# Side-chain swaps in a nanobody against a bacterial YCII-related domain-containing protein

Target sequence: MKFLVSVIDSQTRSPHTPQEIKAIDDFNDKLSAHGQRIFAGGLDSPASAIVFDNRNGANKSSEGPFISSDEFFSGFWIIEAESMEIAKELAAEGSRSCNRKVELRPLLG

Starting nanobody, numbered sequentially like the target: QVQLVESGGGLVQAGDSLRLSCAASGLTLSEYIMGWFRQAPGREREFVASIQWSDGRTYGTDSVKGRFAISRDNAKNTMYLQMNSLKPEDTAVYYCAAVRYIWYNNSLWYWGQGTQVTVSS

All structures and outcomes here are unverified predictions from a structural model, not measurements.

## CDR2 and the tip of CDR3

The first variant combined R57E and N106Q. The binder's Arg57, in CDR2, formed a salt bridge with target Asp9 and hydrogen-bonded to the backbone of target Ser10 and Arg13, while Asn106, in CDR3, only grazed target Asp25 and Asp29. Adding these swaps was predicted to make binding weaker, so the starting design remained the incumbent, the best so far and the basis for the next variant. Gln106 bonded to both aspartates, but Glu57 held nothing steadily and the binder shifted. Placing an acid near target Asp9 probably cost more than the glutamine gained.

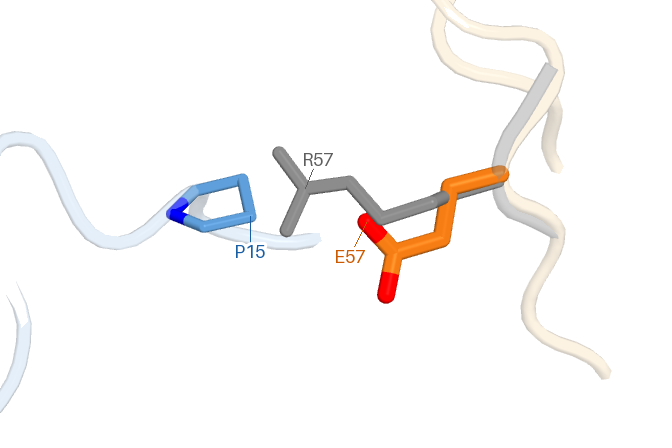
R57E near target Pro15, with the old binder laid onto the new pose, the old side chain gray, the new one orange and the target blue. Only one of the repeated predictions is pictured each time, with dashes for its possible hydrogen bonds; some don't hold up in repeat predictions, and the text doesn't count them.

Next came S50T and Y104T. The binder's Ser50 brushed target Pro15, and Tyr104 hydrogen-bonded through its backbone to target Asn28. For this variant, predicted binding deteriorated. Neither threonine made firm contact, and the binder's Ile33, Gln52 and Arg57 stopped packing on target Pro15, suggesting a loosened grip on that loop.

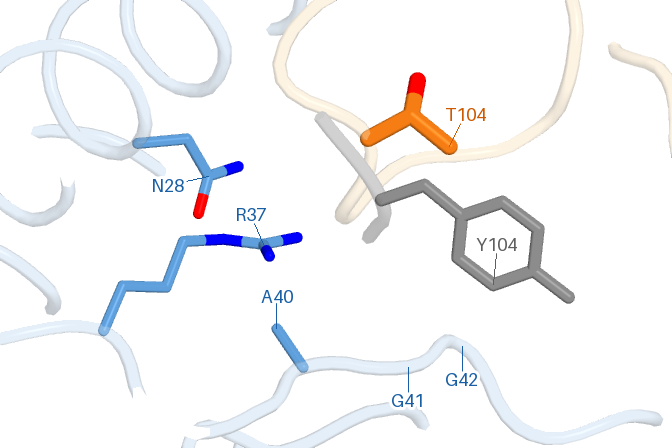
Y104T with target Asn28, Arg37 and Ala40 to Gly42.

I33S, R57Q and Y59F changed the binder's Ile33, which rested on target Pro15 and His16, the salt-bridging Arg57, and Tyr59, which lay against target Ser14 and Thr17. Scoring suggested poorer binding. The pose moved, Ser33 and Gln57 hardly reached the target, and Phe59 kept only target Thr17. Short or neutral replacements presumably could not hold this loop as the originals had.

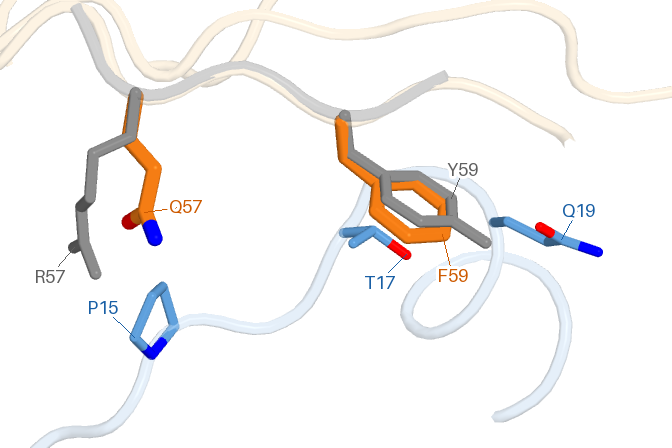
R57Q and Y59F with target Pro15, Thr17 and Gln19, the old binder laid onto the new pose.

Y104T returned alongside S54T, at a binder serine that skimmed target Asp44. Adding the pair was expected to make binding about the same, and the incumbent stayed. Thr54 hydrogen-bonded to target Asp44, while Thr104 again lost the bond to target Asn28. Either the new bond offset that loss, or Y104T was nearly harmless and S50T had caused the earlier decline.

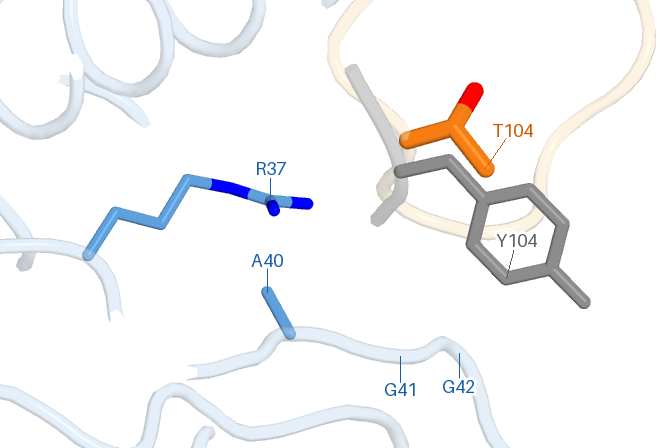
Y104T with target Arg37 and Ala40 to Gly42.

S50A, Y104L and S107N altered the binder's lightly engaged Ser50, Tyr104 beside target Asn28, and Ser107, whose side chain and backbone both bonded to target Asp25. For this variant, computed binding deteriorated sharply. No reliable pose emerged, so the cause was unclear, though a longer side chain at 107 may have spoiled the close fit to the aspartate.

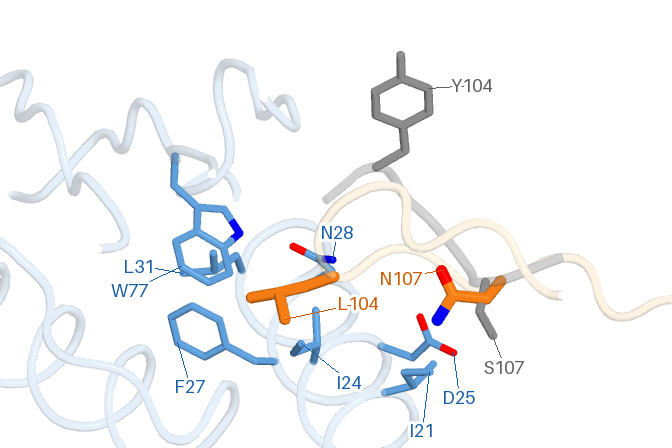
Y104L and S107N with target Ile21, Ile24, Asp25, Phe27, Asn28, Leu31 and Trp77, the variant laid onto the earlier pose.

V99D, W103E and S107L all fell in CDR3. The binder's Val99 leaned on target Ile21, Ser107 held target Asp25, and Trp103 lay across target strand residues including Val7, Gly41, Gly42 and Trp77. Scoring suggested far poorer binding. The model could not place the binder with confidence. The chemistry looked mismatched throughout, with acids facing nonpolar surfaces and a leucine facing an acid.

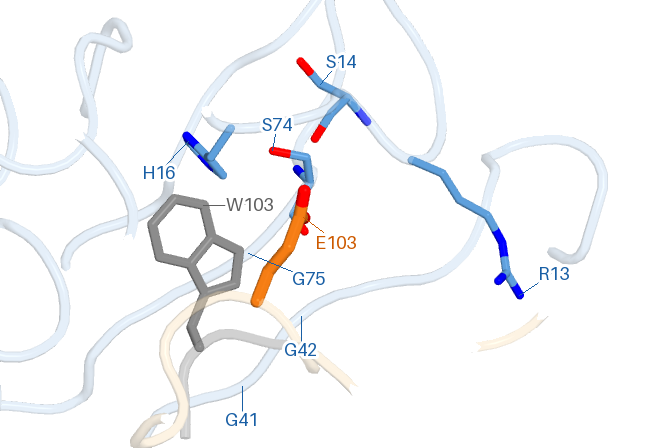
W103E with target Arg13, Ser14, His16, Gly41, Gly42, Ser74 and Gly75.

Q52V, Y59S and Y104E replaced the binder's Gln52 on target Pro15, Tyr59 on target Ser14 and Thr17, and Tyr104 by target Asn28. Adding them was predicted to make binding much weaker. Val52 kept its contact and the Glu104 backbone bonded to target Arg37, but Ser59 scarcely reached the target and the binder's Arg57 lost its salt bridge. The missing ring at 59 may have left that arginine unsupported.

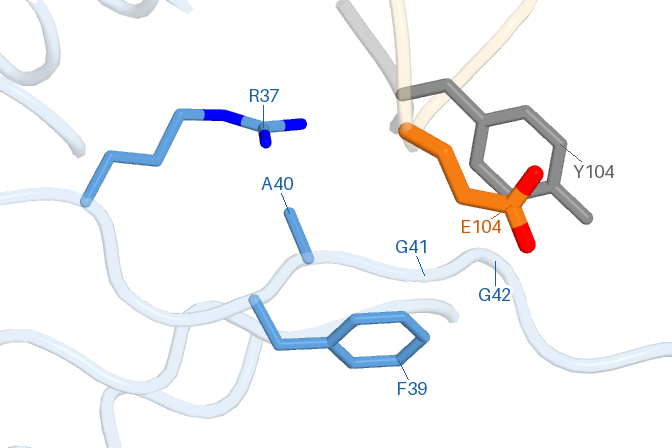
Y104E with target Arg37 and Phe39 to Gly42.

I51Y, Y101H and Y104R followed. The binder's Ile51 glanced off target Pro15, Tyr101 had no stable partner, and Tyr104 had its backbone bond to target Asn28. For this variant, predicted binding improved, and it became the incumbent. His101 packed on Ile21 and Ile24 of the target helix, Arg104 lay on target Phe39 and bonded through its backbone to target Arg37, and Tyr51 made no lasting contact. The smaller ring at 101 and the long arginine chain plausibly supplied useful packing, although no swap could be credited alone.

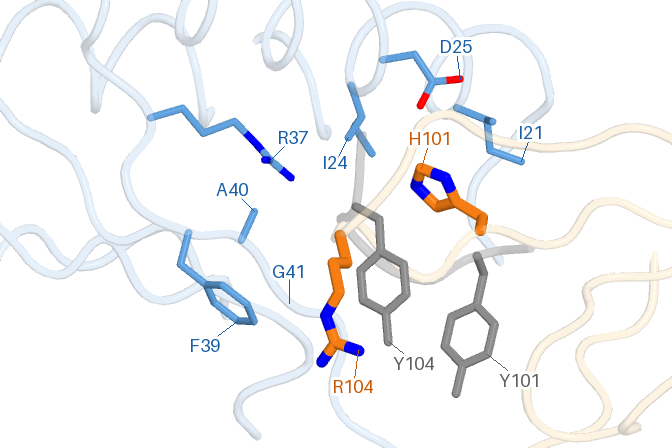
Y104R and Y101H with target Ile21, Ile24, Asp25, Arg37 and Phe39 to Gly41.

## The target's Asp9 loop and its surroundings

Q52W, R57T and R104Y changed the binder's Gln52 on target Pro15, Arg57 at target Asp9, and Arg104 on target Phe39. Scoring suggested far poorer binding. The binder shifted, with Trp52 still on Pro15 and Tyr104 settling against target Val7, Ile24 and Trp77, but Thr57 had no steady partner. Extensive new packing apparently did not make up for the lost polar anchor.

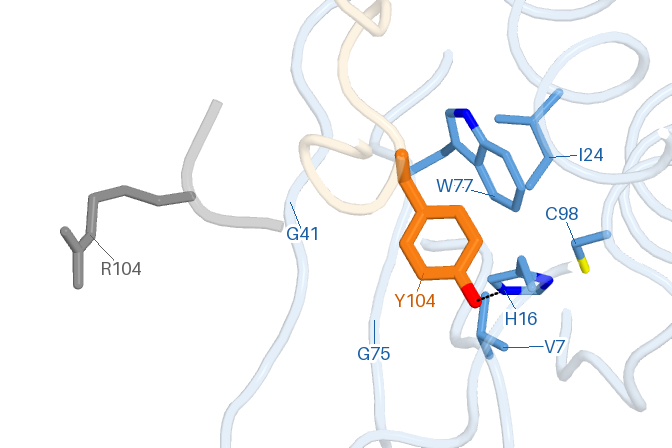
R104Y with target Val7, His16, Ile24, Gly41, Gly75, Trp77 and Cys98, the old binder laid onto the new pose.

R57N and R104F removed both of those binder arginines, from target Asp9 and Phe39 respectively. Adding the two swaps was expected to make binding much weaker. No trustworthy pose was found. Asparagine lacks arginine's reach and charge, a likely problem at 57, though Phe104 may have contributed.

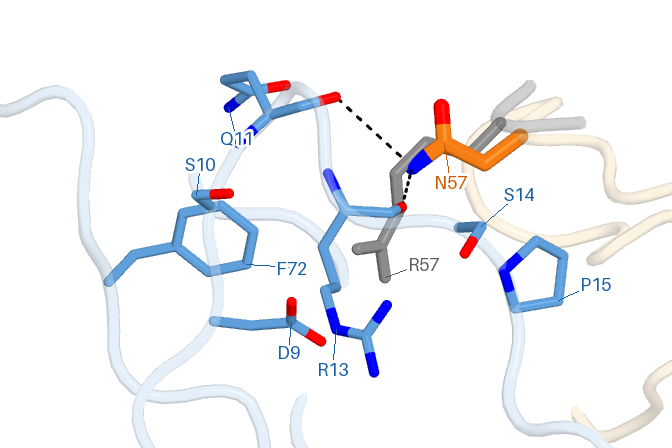
R57N with target Asp9 to Pro15 and Phe72.

R57K kept a positive charge at the binder position facing target Asp9, while H101T replaced the ring lying on target Ile21 and Ile24. For this variant, modelled binding deteriorated severely. The pose was again uncertain. Lysine cannot reproduce the spread of hydrogen bonds from arginine's flat tip, so charge alone may not suffice, but losing the histidine could also explain the result.

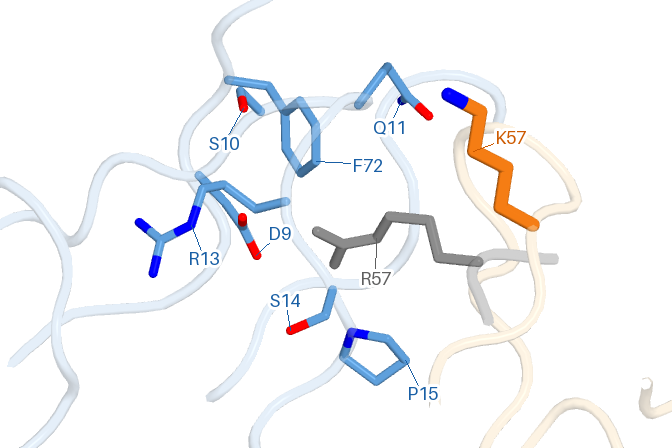
R57K with target Asp9 to Pro15 and Phe72, the variant laid onto the earlier pose.

## CDR3 along the target's helix and strands

Y59N and S107H replaced the binder's Tyr59, resting on target Ser14, and Ser107, bonded to target Asp25. Scoring suggested poorer binding. Asn59 retained its contact, and His107 kept the bonds to Asp25 while packing on target Ile21 and Ile24. However, the binder's His101 left those isoleucines, so the two histidines seemed to compete for one surface.

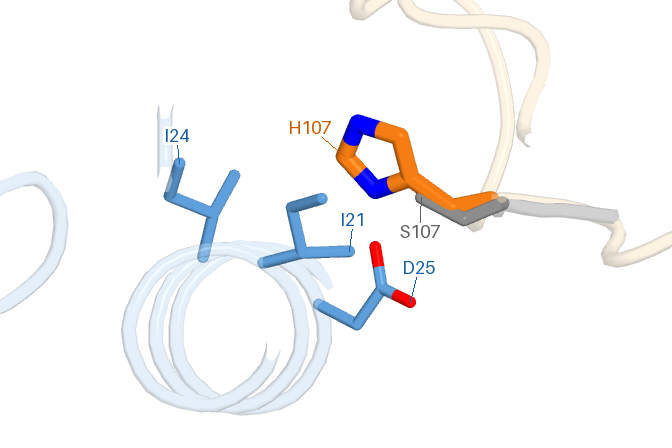
S107H with target Ile21, Ile24 and Asp25.

R104W and S107Q took the binder's Arg104 from target Arg37 and Phe39, and its Ser107 from target Asp25. Adding them was predicted to make binding much weaker. Trp104 only brushed Arg37, and Gln107 touched Asp25 without hydrogen-bonding. Both side chains were probably too bulky to preserve the geometry of the earlier bonds.

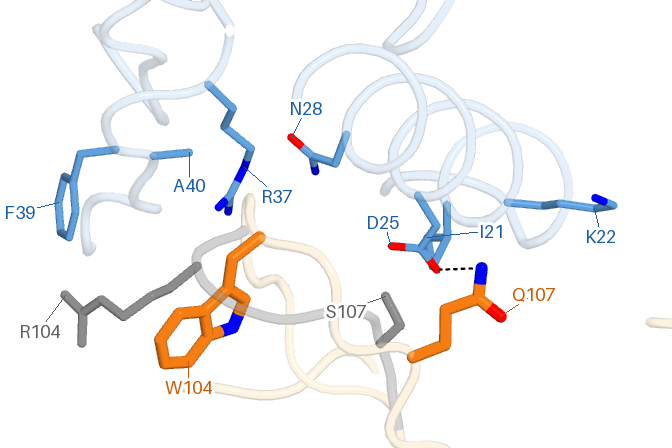
R104W and S107Q with target Ile21, Lys22, Asp25, Asn28, Arg37, Phe39 and Ala40.

T58E, R104M and N106F changed the binder's Thr58, which skimmed target Ser14 and Pro15, Arg104 on target Phe39, and Asn106, which now packed on target Asp25 and bonded to Asp29. For this variant, computed binding deteriorated. Glu58 and Phe106 made only faint contact, and Met104 bonded through its backbone to target Asn28 and Arg37 but left Phe39. The binder's His101 also lost its packing, and Ile102 its backbone bond to target Gly42. A nonpolar ring beside two acids may have helped unseat CDR3.

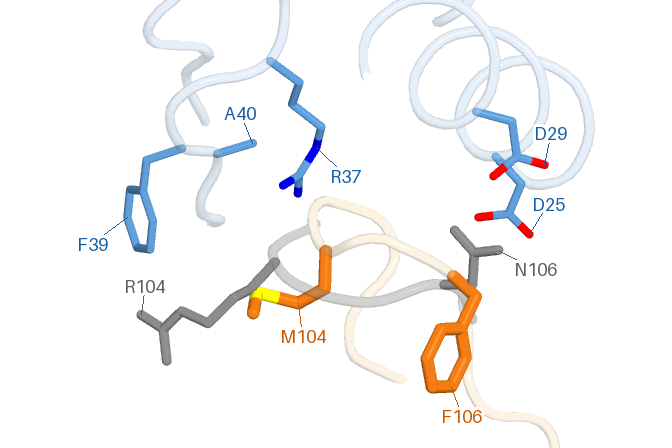
R104M and N106F with target Asp25, Asp29, Arg37, Phe39 and Ala40.

Q52N shortened the binder's Gln52 on target Pro15, and W103P replaced the tryptophan nestled among target Val7, His16, Ile24, Gly41, Gly42, Trp77 and Cys98. Scoring suggested far poorer binding. The model settled on no convincing pose. Proline was the likelier cause, since it cannot fill that space and also constrains the backbone.

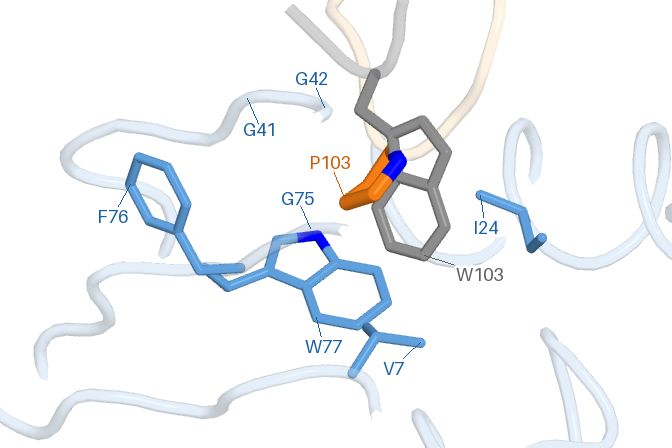
W103P with target Val7, Ile24, Gly41, Gly42 and Gly75 to Trp77.

V99S and S107L altered the binder's Val99 on target Ile21 and Ser107 on target Asp25. Adding these swaps was expected to make binding much weaker. No dependable pose resulted. Each probably opposed its partner's chemistry, setting a hydroxyl against an isoleucine and a hydrocarbon against an aspartate.

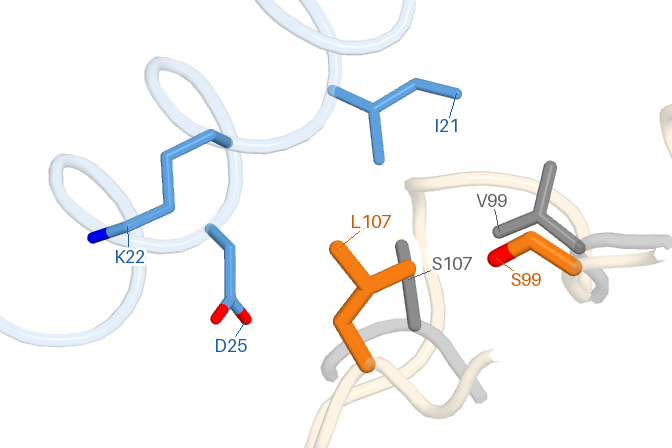
S107L and V99S with target Ile21, Lys22 and Asp25.

## Around the edges of the interface

R57Q, V99F and N106Y replaced the binder's Arg57 at target Asp9, Val99 at target Ile21, and Asn106 at target Asp25 and Asp29. For this variant, predicted binding deteriorated greatly. With no credible pose to inspect, the lost salt bridge could not be separated from possible crowding by two new rings.

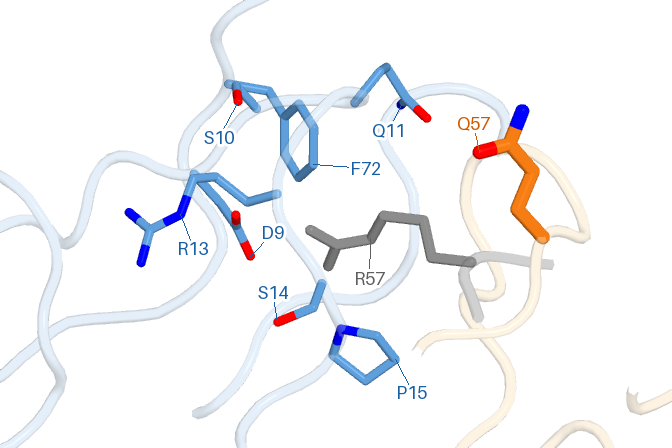
R57Q with target Asp9 to Pro15 and Phe72, the variant laid onto the earlier pose.

S54K and Y59F changed the binder's Ser54, which hardly met target Asp44 and Ser45, and Tyr59 on target Ser14. Scoring suggested better binding, and this variant became the incumbent. Lys54 packed on target Asp44 and hydrogen-bonded to the backbone of target Leu43, while Phe59 kept the contact with Ser14. A long, positive side chain plausibly suited this acidic edge, though the two swaps' effects were not separated.

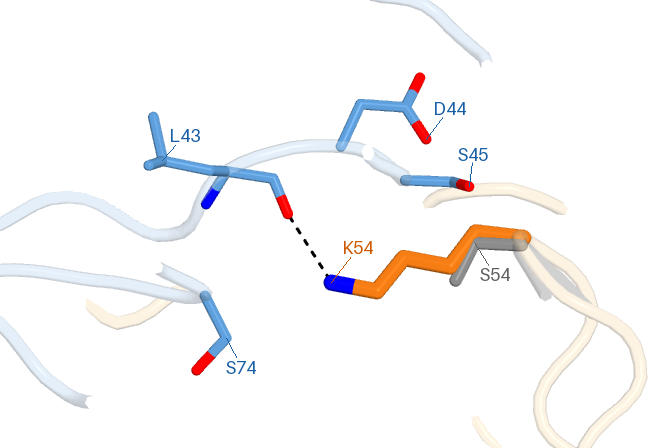
S54K with target Leu43, Asp44, Ser45 and Ser74.

T58Y and W109Y replaced the binder's Thr58, loosely beside target Ser14 and Pro15, and Trp109, which packed on target Pro18. Adding them was predicted to make binding much weaker. Tyr58 gained nothing, and Tyr109 merely grazed target Pro18 and Ile21. The binder's Arg104 and Asn106 lost their hydrogen bonds, while Asn105 picked up target Arg37 and Asp29. The larger ring at 109 may have been bracing CDR3.

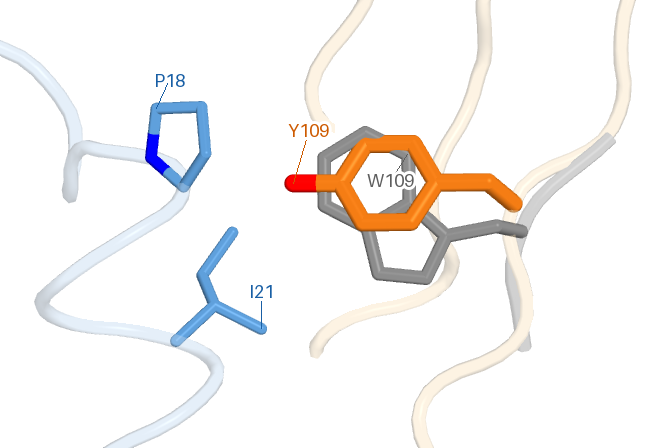
W109Y with target Pro18 and Ile21.

## What this target wants from a binder

The best design carried I51Y, S54K, Y59F, Y101H and Y104R. It had a confidently modelled interface and was predicted to bind far better than the starting nanobody.

Final sequence: QVQLVESGGGLVQAGDSLRLSCAASGLTLSEYIMGWFRQAPGREREFVASYQWKDGRTFGTDSVKGRFAISRDNAKNTMYLQMNSLKPEDTAVYYCAAVRHIWRNNSLWYWGQGTQVTVSS

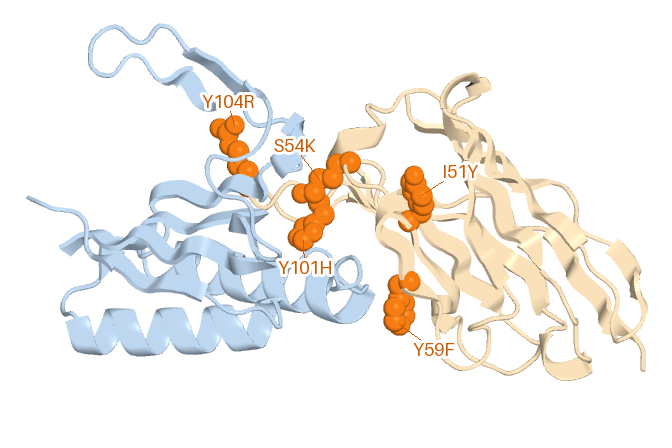
The whole final complex, target pale blue and binder pale orange, with side chains that differ from the start as orange spheres.

Because swaps always came in groups, preferences at single positions remain inferences. In the binder's CDR2, the predictions favored arginine at 57 to grip target Asp9 and the neighboring backbone, lysine at 54 beside target Asp44, and an aromatic ring at 59 on target Ser14. The binder's Ile33 and Gln52 covered target Pro15, while Phe37, Phe47 and Trp109 covered target Pro18.

In CDR3, they favored tryptophan at 103 against the target's strands, arginine at 104 on target Phe39, and compact valine and histidine at 99 and 101 on the target helix's isoleucines. Small hydrogen-bonding residues, asparagine at 106 and serine at 107, suited target Asp25 and Asp29.

The predictions argued against replacing the binder's Arg57, even with lysine, giving up either tryptophan, making position 99 polar or bulky, and putting large or greasy side chains at 107. New contacts appeared to help only when these existing anchors stayed in place.